# A nanobody against the helical face of a G39P-type domain

An aspartate juts from a helix of the target, and the starting nanobody holds it with hydrogen bonds from both backbone and side chain. The target is the replicative helicase inhibitor G39P N-terminal domain-containing protein from Lachnospiraceae, or possibly one domain of it. Every structure and outcome here is a computed prediction, untested by experiment.

Target sequence: MSKTDFVDVISFLRGAYARNDLLKDVNEVNVWFEALCDLESEWIKKAAVQWVQESKFPPAISEIRDLAKKIEQRAYENGETKIWQ

Starting nanobody: EVQLVESGGGLVQPGGSLTLSCAASGFTVRLAMTAWYRQAPGKKRELVAGILLSGFIFYMDSVKGRFTISRDNAKNSVYLQMNSLRAEDTAVYYCAARRPVDDSEYEFDFYWGQGTLVTVSS

This is the structural model for those sequences.
Amino acid sequence: MSKTDFVDVISFLRGAYARNDLLKDVNEVNVWFEALCDLESEWIKKAAVQWVQESKFPPAISEIRDLAKKIEQRAYENGETKIWQ
Amino acid sequence: EVQLVESGGGLVQPGGSLTLSCAASGFTVRLAMTAWYRQAPGKKRELVAGILLSGFIFYMDSVKGRFTISRDNAKNSVYLQMNSLRAEDTAVYYCAARRPVDDSEYEFDFYWGQGTLVTVSS
Repeated sequence: MSKTDFVDVISFLRGAYARNDLLKDVNEVNVWFEALCDLESEWIKKAAVQWVQESKFPPAISEIRDLAKKIEQRAYENGETKIWQ
Repeated sequence: EVQLVESGGGLVQPGGSLTLSCAASGFTVRLAMTAWYRQAPGKKRELVAGILLSGFIFYMDSVKGRFTISRDNAKNSVYLQMNSLRAEDTAVYYCAARRPVDDSEYEFDFYWGQGTLVTVSS
């Protein structure tokens, strides 16, 4: 996941929860980026979109990561993503 | 001065279609994330669809498959094509934009339009 993709996720969450102060601490932002940078941004963005429709609270790192992995697995099982192994 | 001006709202029958437009000035829409929100009477403003800074497009489940967001960089405008309209889609629709501040990696300027009313009624 690129920094531009991560900026997308931050700004999306701020807009969805009407919280401009969400993830404003640079140290917190860096921890989030390091925790999520190994995942494809498509799954993280889809996870963020799904999460905000199901929860009134912003996700923890583990919650968005777990949901992103579930979305990735469903896409693979449905043939929506081609992965050469 | 940054401005967002919505247009295209109106009265339409259930099952009908409308196209909303959002003309931006004072910034380049390609370099910002843009979104449509709506607010029905007595309800809080809710997110509908958007285009993120990376170009990623999203829709809330309530409109997915019926609404299409698009961007015309040459006209510096964002559009919301609304098809198969329902009474529940009646709301004031707002265009919003967020753009990164150059001297910060994660700070954004935030802008709203004044809104355009969409009424879906027989």

Residues are numbered sequentially along each chain, not by an antibody scheme. The aspartate is target Asp8, held by Leu53 and Ser54 of the binder's CDR2. Nearby, binder Leu47, Leu52 and Phe58 gather around target Phe12, while CDR3 covers target Val7, Ile10, Ser11 and Arg14. Each design mutates the template, meaning the best design so far, and is compared with it.

## Ser54Thr + Phe58Ile + Arg98Lys

Ser54Thr + Phe58Ile + Arg98Lys is predicted to destabilize the complex severely. In the template, Ser54 hydrogen-bonds to target Asp8 and Lys45, Phe58 rests on target Phe12 and Val49, and Arg98 reaches target Arg14 and Asn20. These seemingly conservative mutations add a methyl, remove a ring and reduce hydrogen-bonding capacity. No reliable pose emerges to show which matters.

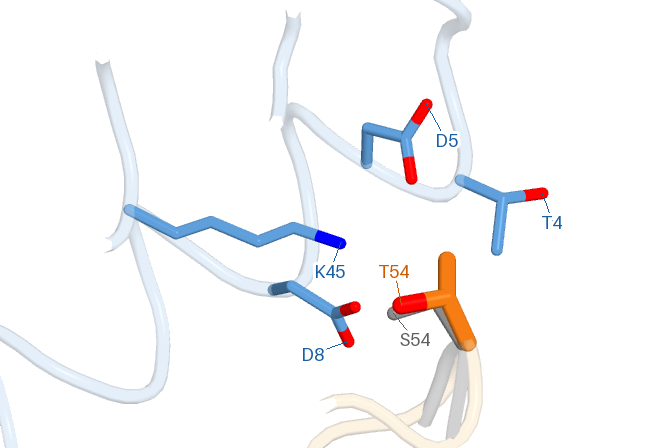
Ser54Thr laid onto the template's pose near target Asp8 and Lys45, with the old side chain gray, the new one orange and target residues blue. Throughout, dashed lines are the polar contacts of just the one model drawn; the discussion ignores those that don't recur across predictions.

## Leu53Arg + Arg98Leu

Leu53Arg + Arg98Leu is predicted to diminish binding. Arg53 keeps the backbone hydrogen bond to target Asp8, and Leu98 trades target Arg14 and Asn20 for Ser11. Binder Met33, Phe108 and Phe110 gain contacts with target Phe12, Asn20 and Gly15, respectively, so the contacts do not readily explain the loss.

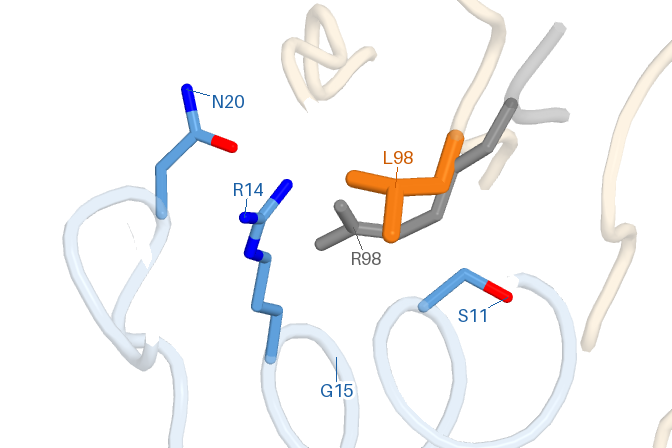
Arg98Leu beside target Ser11, Arg14, Gly15 and Asn20.

## Met33Leu + Leu52Lys + Arg98Gln

Together, Met33Leu + Leu52Lys + Arg98Gln are predicted to diminish binding sharply, and the binder cannot be placed with confidence. The template's Met33 lies against target Ser11, and its Leu52 against target Asp8 and Phe12. Lysine might suit the aspartate, but burying its charge beside a phenyl ring could be costly. The other mutations may also contribute.

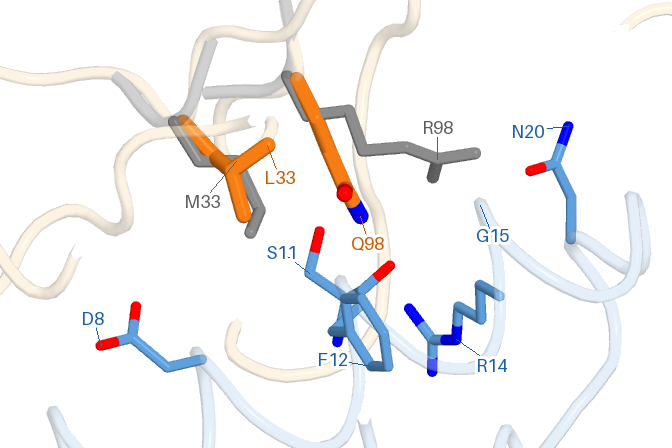
Arg98Gln and Met33Leu laid onto the template's pose near target Ser11, Phe12, Arg14 and Asn20.

## Leu53Ile + Phe56Ile

Leu53Ile + Phe56Ile is predicted to destabilize the complex greatly, leaving no dependable pose. Binder residue 53 meets target Asp8 through its backbone, which isoleucine also offers. Binder Phe56 lies against target Lys45, and a compact branched chain may cover that long lysine less well than a flat ring.

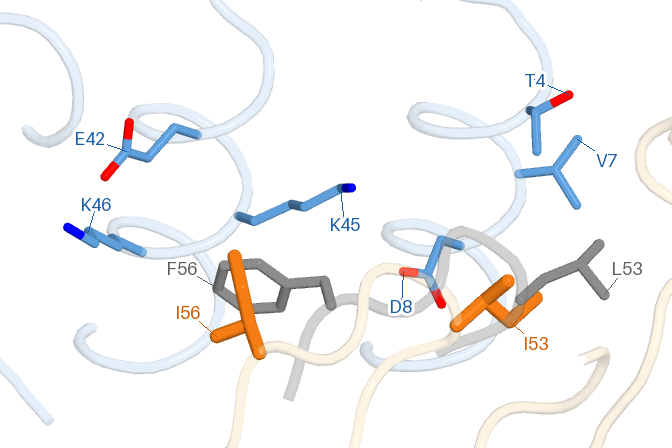
Leu53Ile and Phe56Ile with target Val7, Asp8, Lys45 and Lys46.

## Ser54Met + Phe58Trp + Glu105Phe

With Ser54Met + Phe58Trp + Glu105Phe, binding is predicted to diminish steeply. Methionine lacks the hydroxyl that bonds to target Asp8 and Lys45, tryptophan may crowd target Phe12, and phenylalanine cannot keep binder Glu105's salt bridge to target Lys3. Without a trustworthy pose, these remain possible causes.

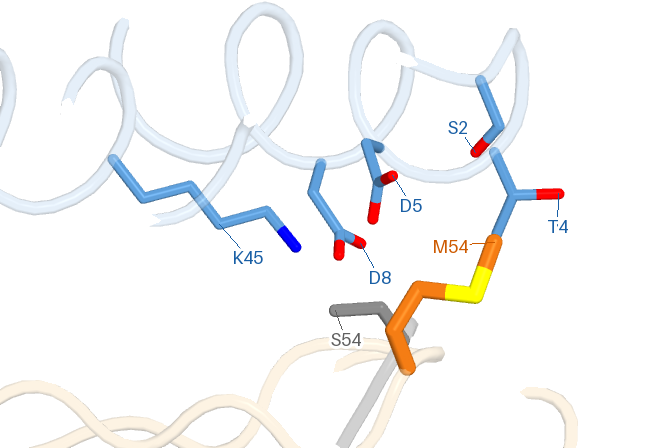
Ser54Met laid onto the template's pose near target Asp5, Asp8 and Lys45.

## Ser54Asn + Phe58Leu + Phe108Tyr

Ser54Asn + Phe58Leu + Phe108Tyr is predicted to destabilize the complex heavily, and its geometry becomes uncertain. Asparagine is polar but longer than serine, so it may fit poorly between target Asp8 and Lys45. Leucine removes the ring beside target Phe12, while tyrosine adds a hydroxyl where binder Phe108 meets target Val7 and Ser11.

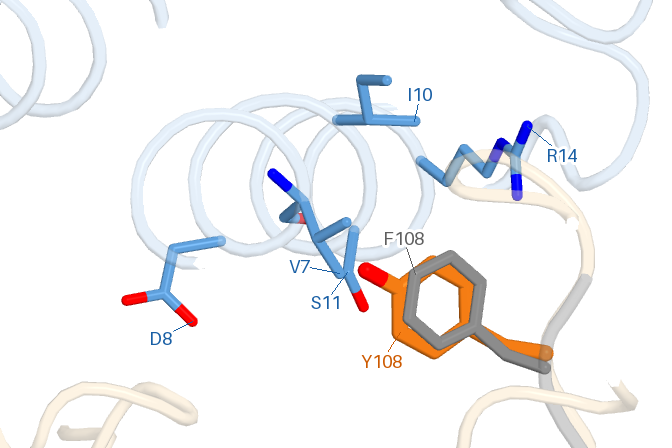
Phe108Tyr laid onto the template's pose near target Val7, Ile10, Ser11 and Arg14.

## Leu52Lys + Ser54Gln + Tyr59Val

The design carrying Leu52Lys + Ser54Gln + Tyr59Val is predicted to diminish binding greatly. Binder Tyr59 only grazes target Val49 and Gln53, whereas binder Leu52 and Ser54 both engage target Asp8. Disruption around that aspartate is a plausible cause, though no settled pose confirms it.

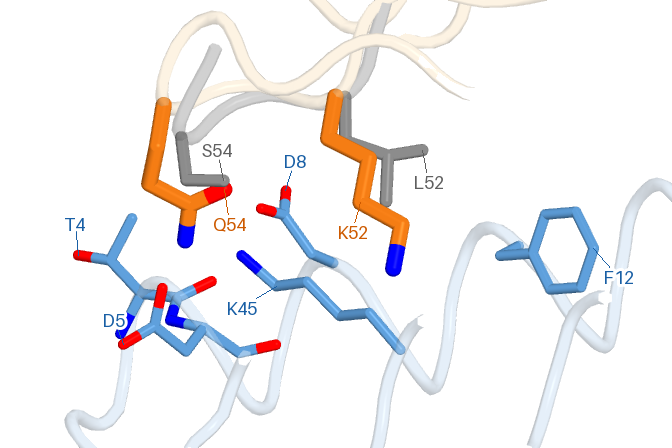
Ser54Gln and Leu52Lys laid onto the template's pose near target Asp8, Phe12 and Lys45.

## Val29Phe + Arg98Leu + Glu105Asp

Val29Phe + Arg98Leu + Glu105Asp is predicted to destabilize the complex severely, with no convincing placement. Binder Val29 has no lasting target contact, so a bulky ring there might act by reshaping CDR1. Leu98 cannot make arginine's hydrogen bond to target Asn20, and Asp105 has less reach toward target Lys3. None of this clearly explains so large a loss.

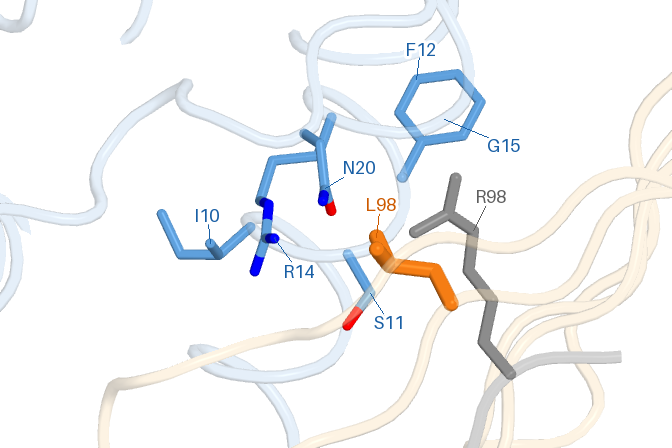
Arg98Leu among target Ser11, Phe12, Arg14 and Asn20.

## Ser54Thr + Phe58Leu

Binding is predicted to diminish sharply with Ser54Thr + Phe58Leu, and the pose is unresolved. Threonine keeps a hydroxyl, but its methyl may disturb the fit at target Asp8. Leucine stays hydrophobic but offers target Phe12 and Val49 less surface. At least one of these binder positions seems to need a precise shape.

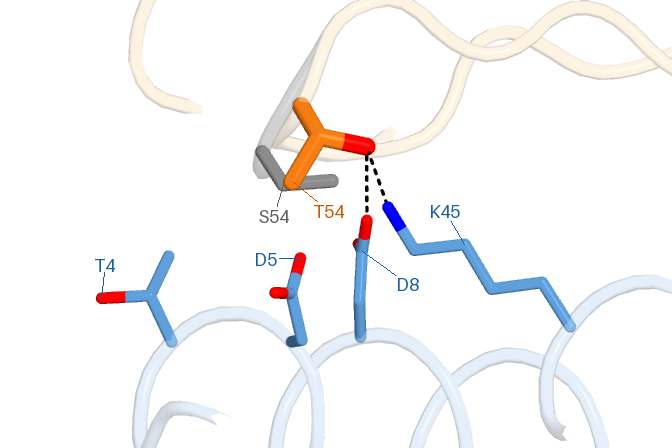
Ser54Thr beside target Thr4, Asp5, Asp8 and Lys45.

## Met33Arg + Phe108Tyr

Met33Arg + Phe108Tyr is predicted to destabilize the complex greatly. Both template residues press against target Ser11, and both replacements are larger and more polar. There may be little room for them against the helix, although the design gives no firm pose to inspect.

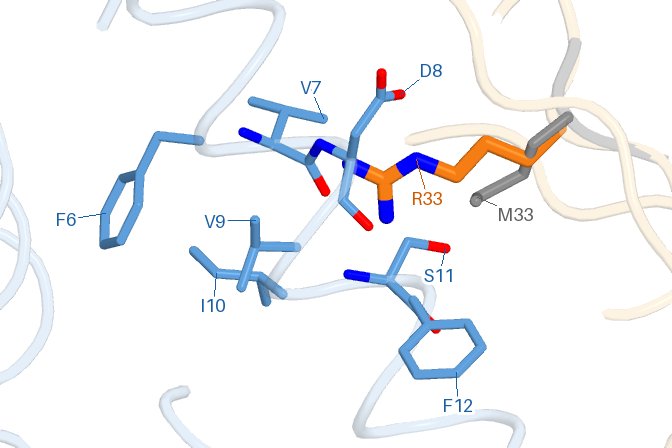
Met33Arg laid onto the template's pose near target Val7, Asp8, Ser11 and Phe12.

## Thr34Ile + Leu53Ile

Thr34Ile + Leu53Ile is predicted to boost binding, and both mutations enter the template. Binder residue 34 has no lasting target contact before or after, and Ile53 keeps the backbone bond to target Asp8. Binder Met33 now also reaches target Phe12, while Glu105 loses its salt bridge to target Lys3.

The isoleucines may settle their loops, but neither can be credited alone. Since Ile53 is tolerated here, Phe56Ile becomes the likelier culprit in the earlier pair.

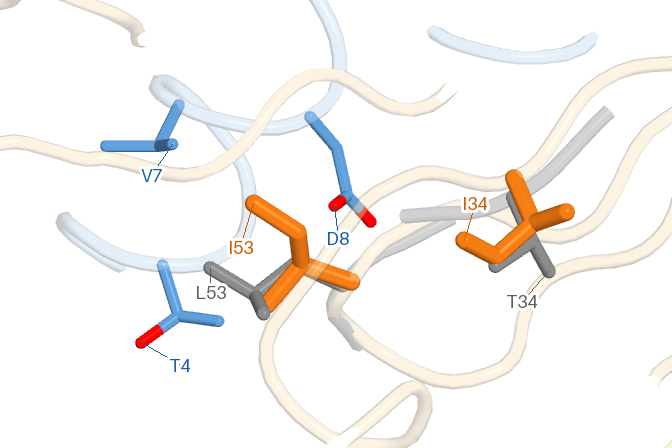
Leu53Ile and Thr34Ile with target Thr4, Val7 and Asp8.

## Ser54His + Ser104Trp

On the new template, Ser54His + Ser104Trp is predicted to destabilize the complex severely, and no clear pose survives. Binder Ser104 only brushes target Val26, while histidine puts a ring where serine's hydroxyl links target Asp8 and Lys45. Position 54 is the stronger suspect, though the bulky tryptophan is not excluded.

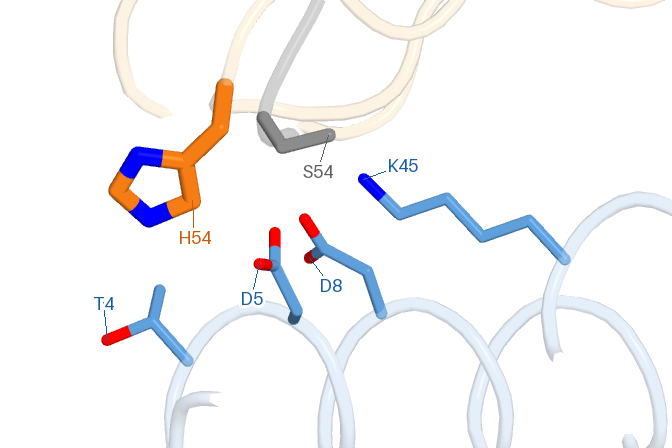
Ser54His beside target Thr4, Asp5, Asp8 and Lys45.

## Leu52Phe + Phe58Leu + Arg98His

Leu52Phe + Phe58Leu + Arg98His is predicted to diminish binding steeply, leaving the binder's position in doubt. The first two mutations swap ring and branched chain around target Phe12, preserving composition but probably spoiling the fit. Histidine also lacks the reach of Arg98, which lies along target Arg14 and Gly15 and bonds to target Asn20.

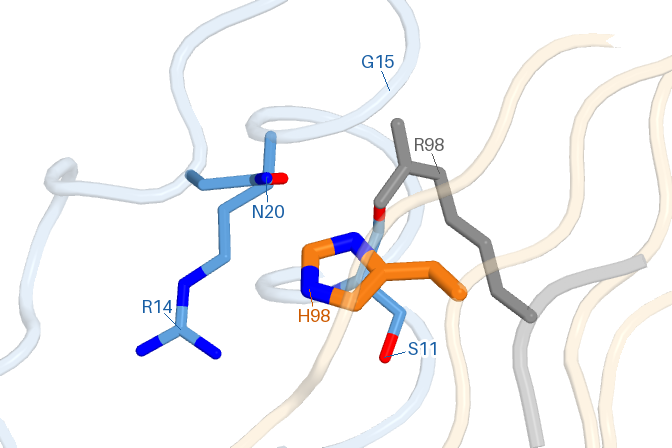
Arg98His beside target Ser11, Arg14, Gly15 and Asn20.

## Arg98Ile + Pro100Leu + Glu105Gly

Arg98Ile + Pro100Leu + Glu105Gly is predicted to stabilize the complex greatly, and this design becomes the template. Ile98 gives up arginine's contacts and sits on target Ser11. Leu100 packs against target Val7, which proline only skimmed. Gly105 stays peripheral, brushing target Lys24 and Val26.

Other binder residues take over the arginine's partners: the Phe108 backbone bonds to target Asn20, and Phe110 covers target Arg14 and Gly15. Removing a positive charge beside that target arginine may let CDR3 lie closer. A similar rearrangement accompanies the predicted loss with Leu53Arg + Arg98Leu, however, so the credit belongs to the combination.

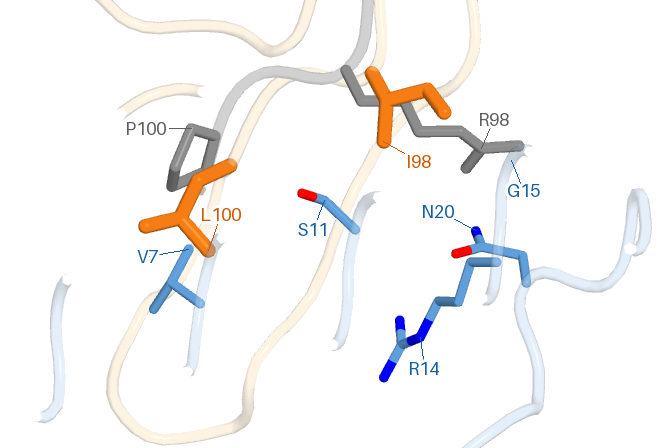
Arg98Ile and Pro100Leu with target Val7, Ser11, Arg14 and Asn20.

## Ile53Arg + Ile98His + Asp109Glu

Binding is predicted to diminish greatly with Ile53Arg + Ile98His + Asp109Glu. Arg53 forms a salt bridge to target Asp8 in place of the backbone bond, His98 scarcely reaches target Ser11 and Gly15, and binder residue 109 still has no lasting contact. Binder Leu52 shifts from target Phe12 to Lys45, Phe108 loses its bond to target Asn20, and Phe110 leaves target Gly15. The new charge pair apparently cannot repay these losses.

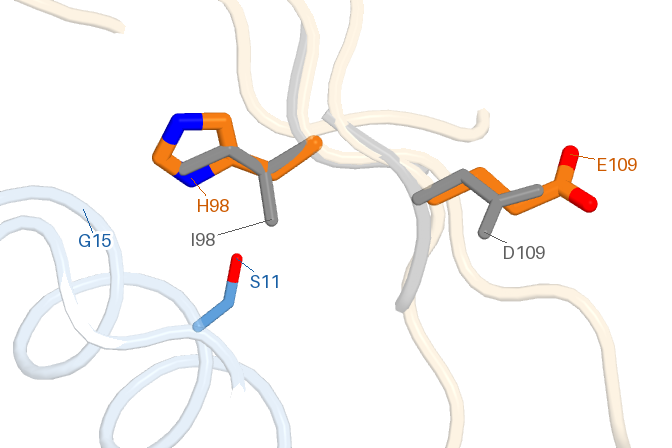
Ile98His and Asp109Glu with target Ser11 and Gly15.

## Ser54Arg + Tyr106Met + Glu107Arg

Ser54Arg + Tyr106Met + Glu107Arg is predicted to destabilize the complex severely, and no credible pose results. Arginine is probably too large for serine's place at target Asp8. Methionine removes the ring that spans target Val7, Ile10 and Val29, and binder Arg107 brings positive charge near target Lys24. Any of these could contribute.

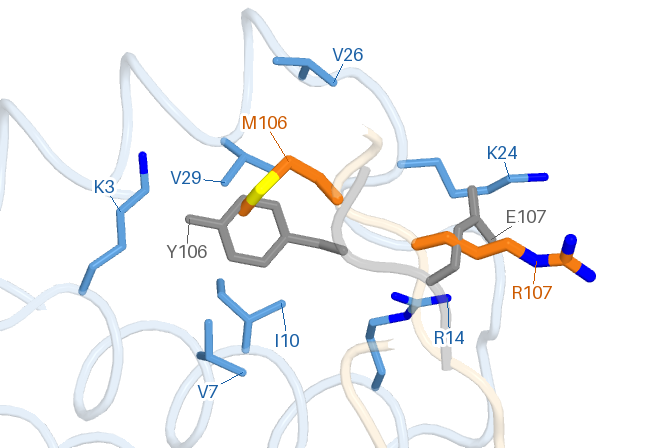
Tyr106Met and Glu107Arg with target Val7, Ile10, Lys24 and Val29.

## Thr34Ile + Leu53Ile + Arg98Ile + Pro100Leu + Glu105Gly

The best design overall carries Thr34Ile + Leu53Ile + Arg98Ile + Pro100Leu + Glu105Gly. This set is predicted to boost binding greatly over the starting nanobody, with a confidently modelled interface.

Final nanobody: EVQLVESGGGLVQPGGSLTLSCAASGFTVRLAMIAWYRQAPGKKRELVAGILISGFIFYMDSVKGRFTISRDNAKNSVYLQMNSLRAEDTAVYYCAAIRLVDDSGYEFDFYWGQGTLVTVSS

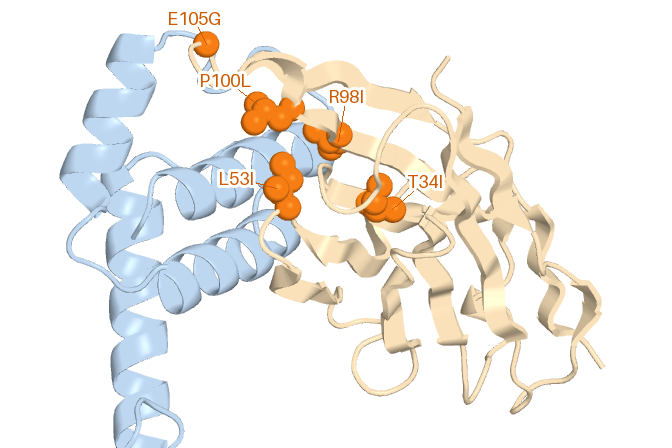
The final complex, with the target pale blue, the binder pale orange and side chains that differ from the start as orange spheres.

## What this target wants

The predictions favor a CDR2 that holds target Asp8 through the backbone of residues 53 and 54 and the small hydroxyl of Ser54. They favor hydrophobic cover for target Phe12 from binder Met33, Leu47, Leu52 and Phe58, with Phe56 against target Lys45. In the binder's framework, Tyr37 bonds to the backbone of target Gly15, and Met60 and Asp61 meet target Gln53.

In CDR3, the favored combination puts aliphatic Ile98 and Leu100 on target Ser11 and Val7, with binder Tyr106, Phe108 and Phe110 laying their rings along the helix. The salt bridge to target Lys3 appears dispensable.

The predictions disfavor designs that enlarge binder Ser54, replace Met33, Leu52 or the interface rings tested, or carry arginine at 53 or histidine at 98. Each of these comes with other mutations, so the warnings are inferences, best supported for Ser54 and Phe58. On this face, close hydrophobic packing and well-placed hydrogen bonds appear to be favored over added charge.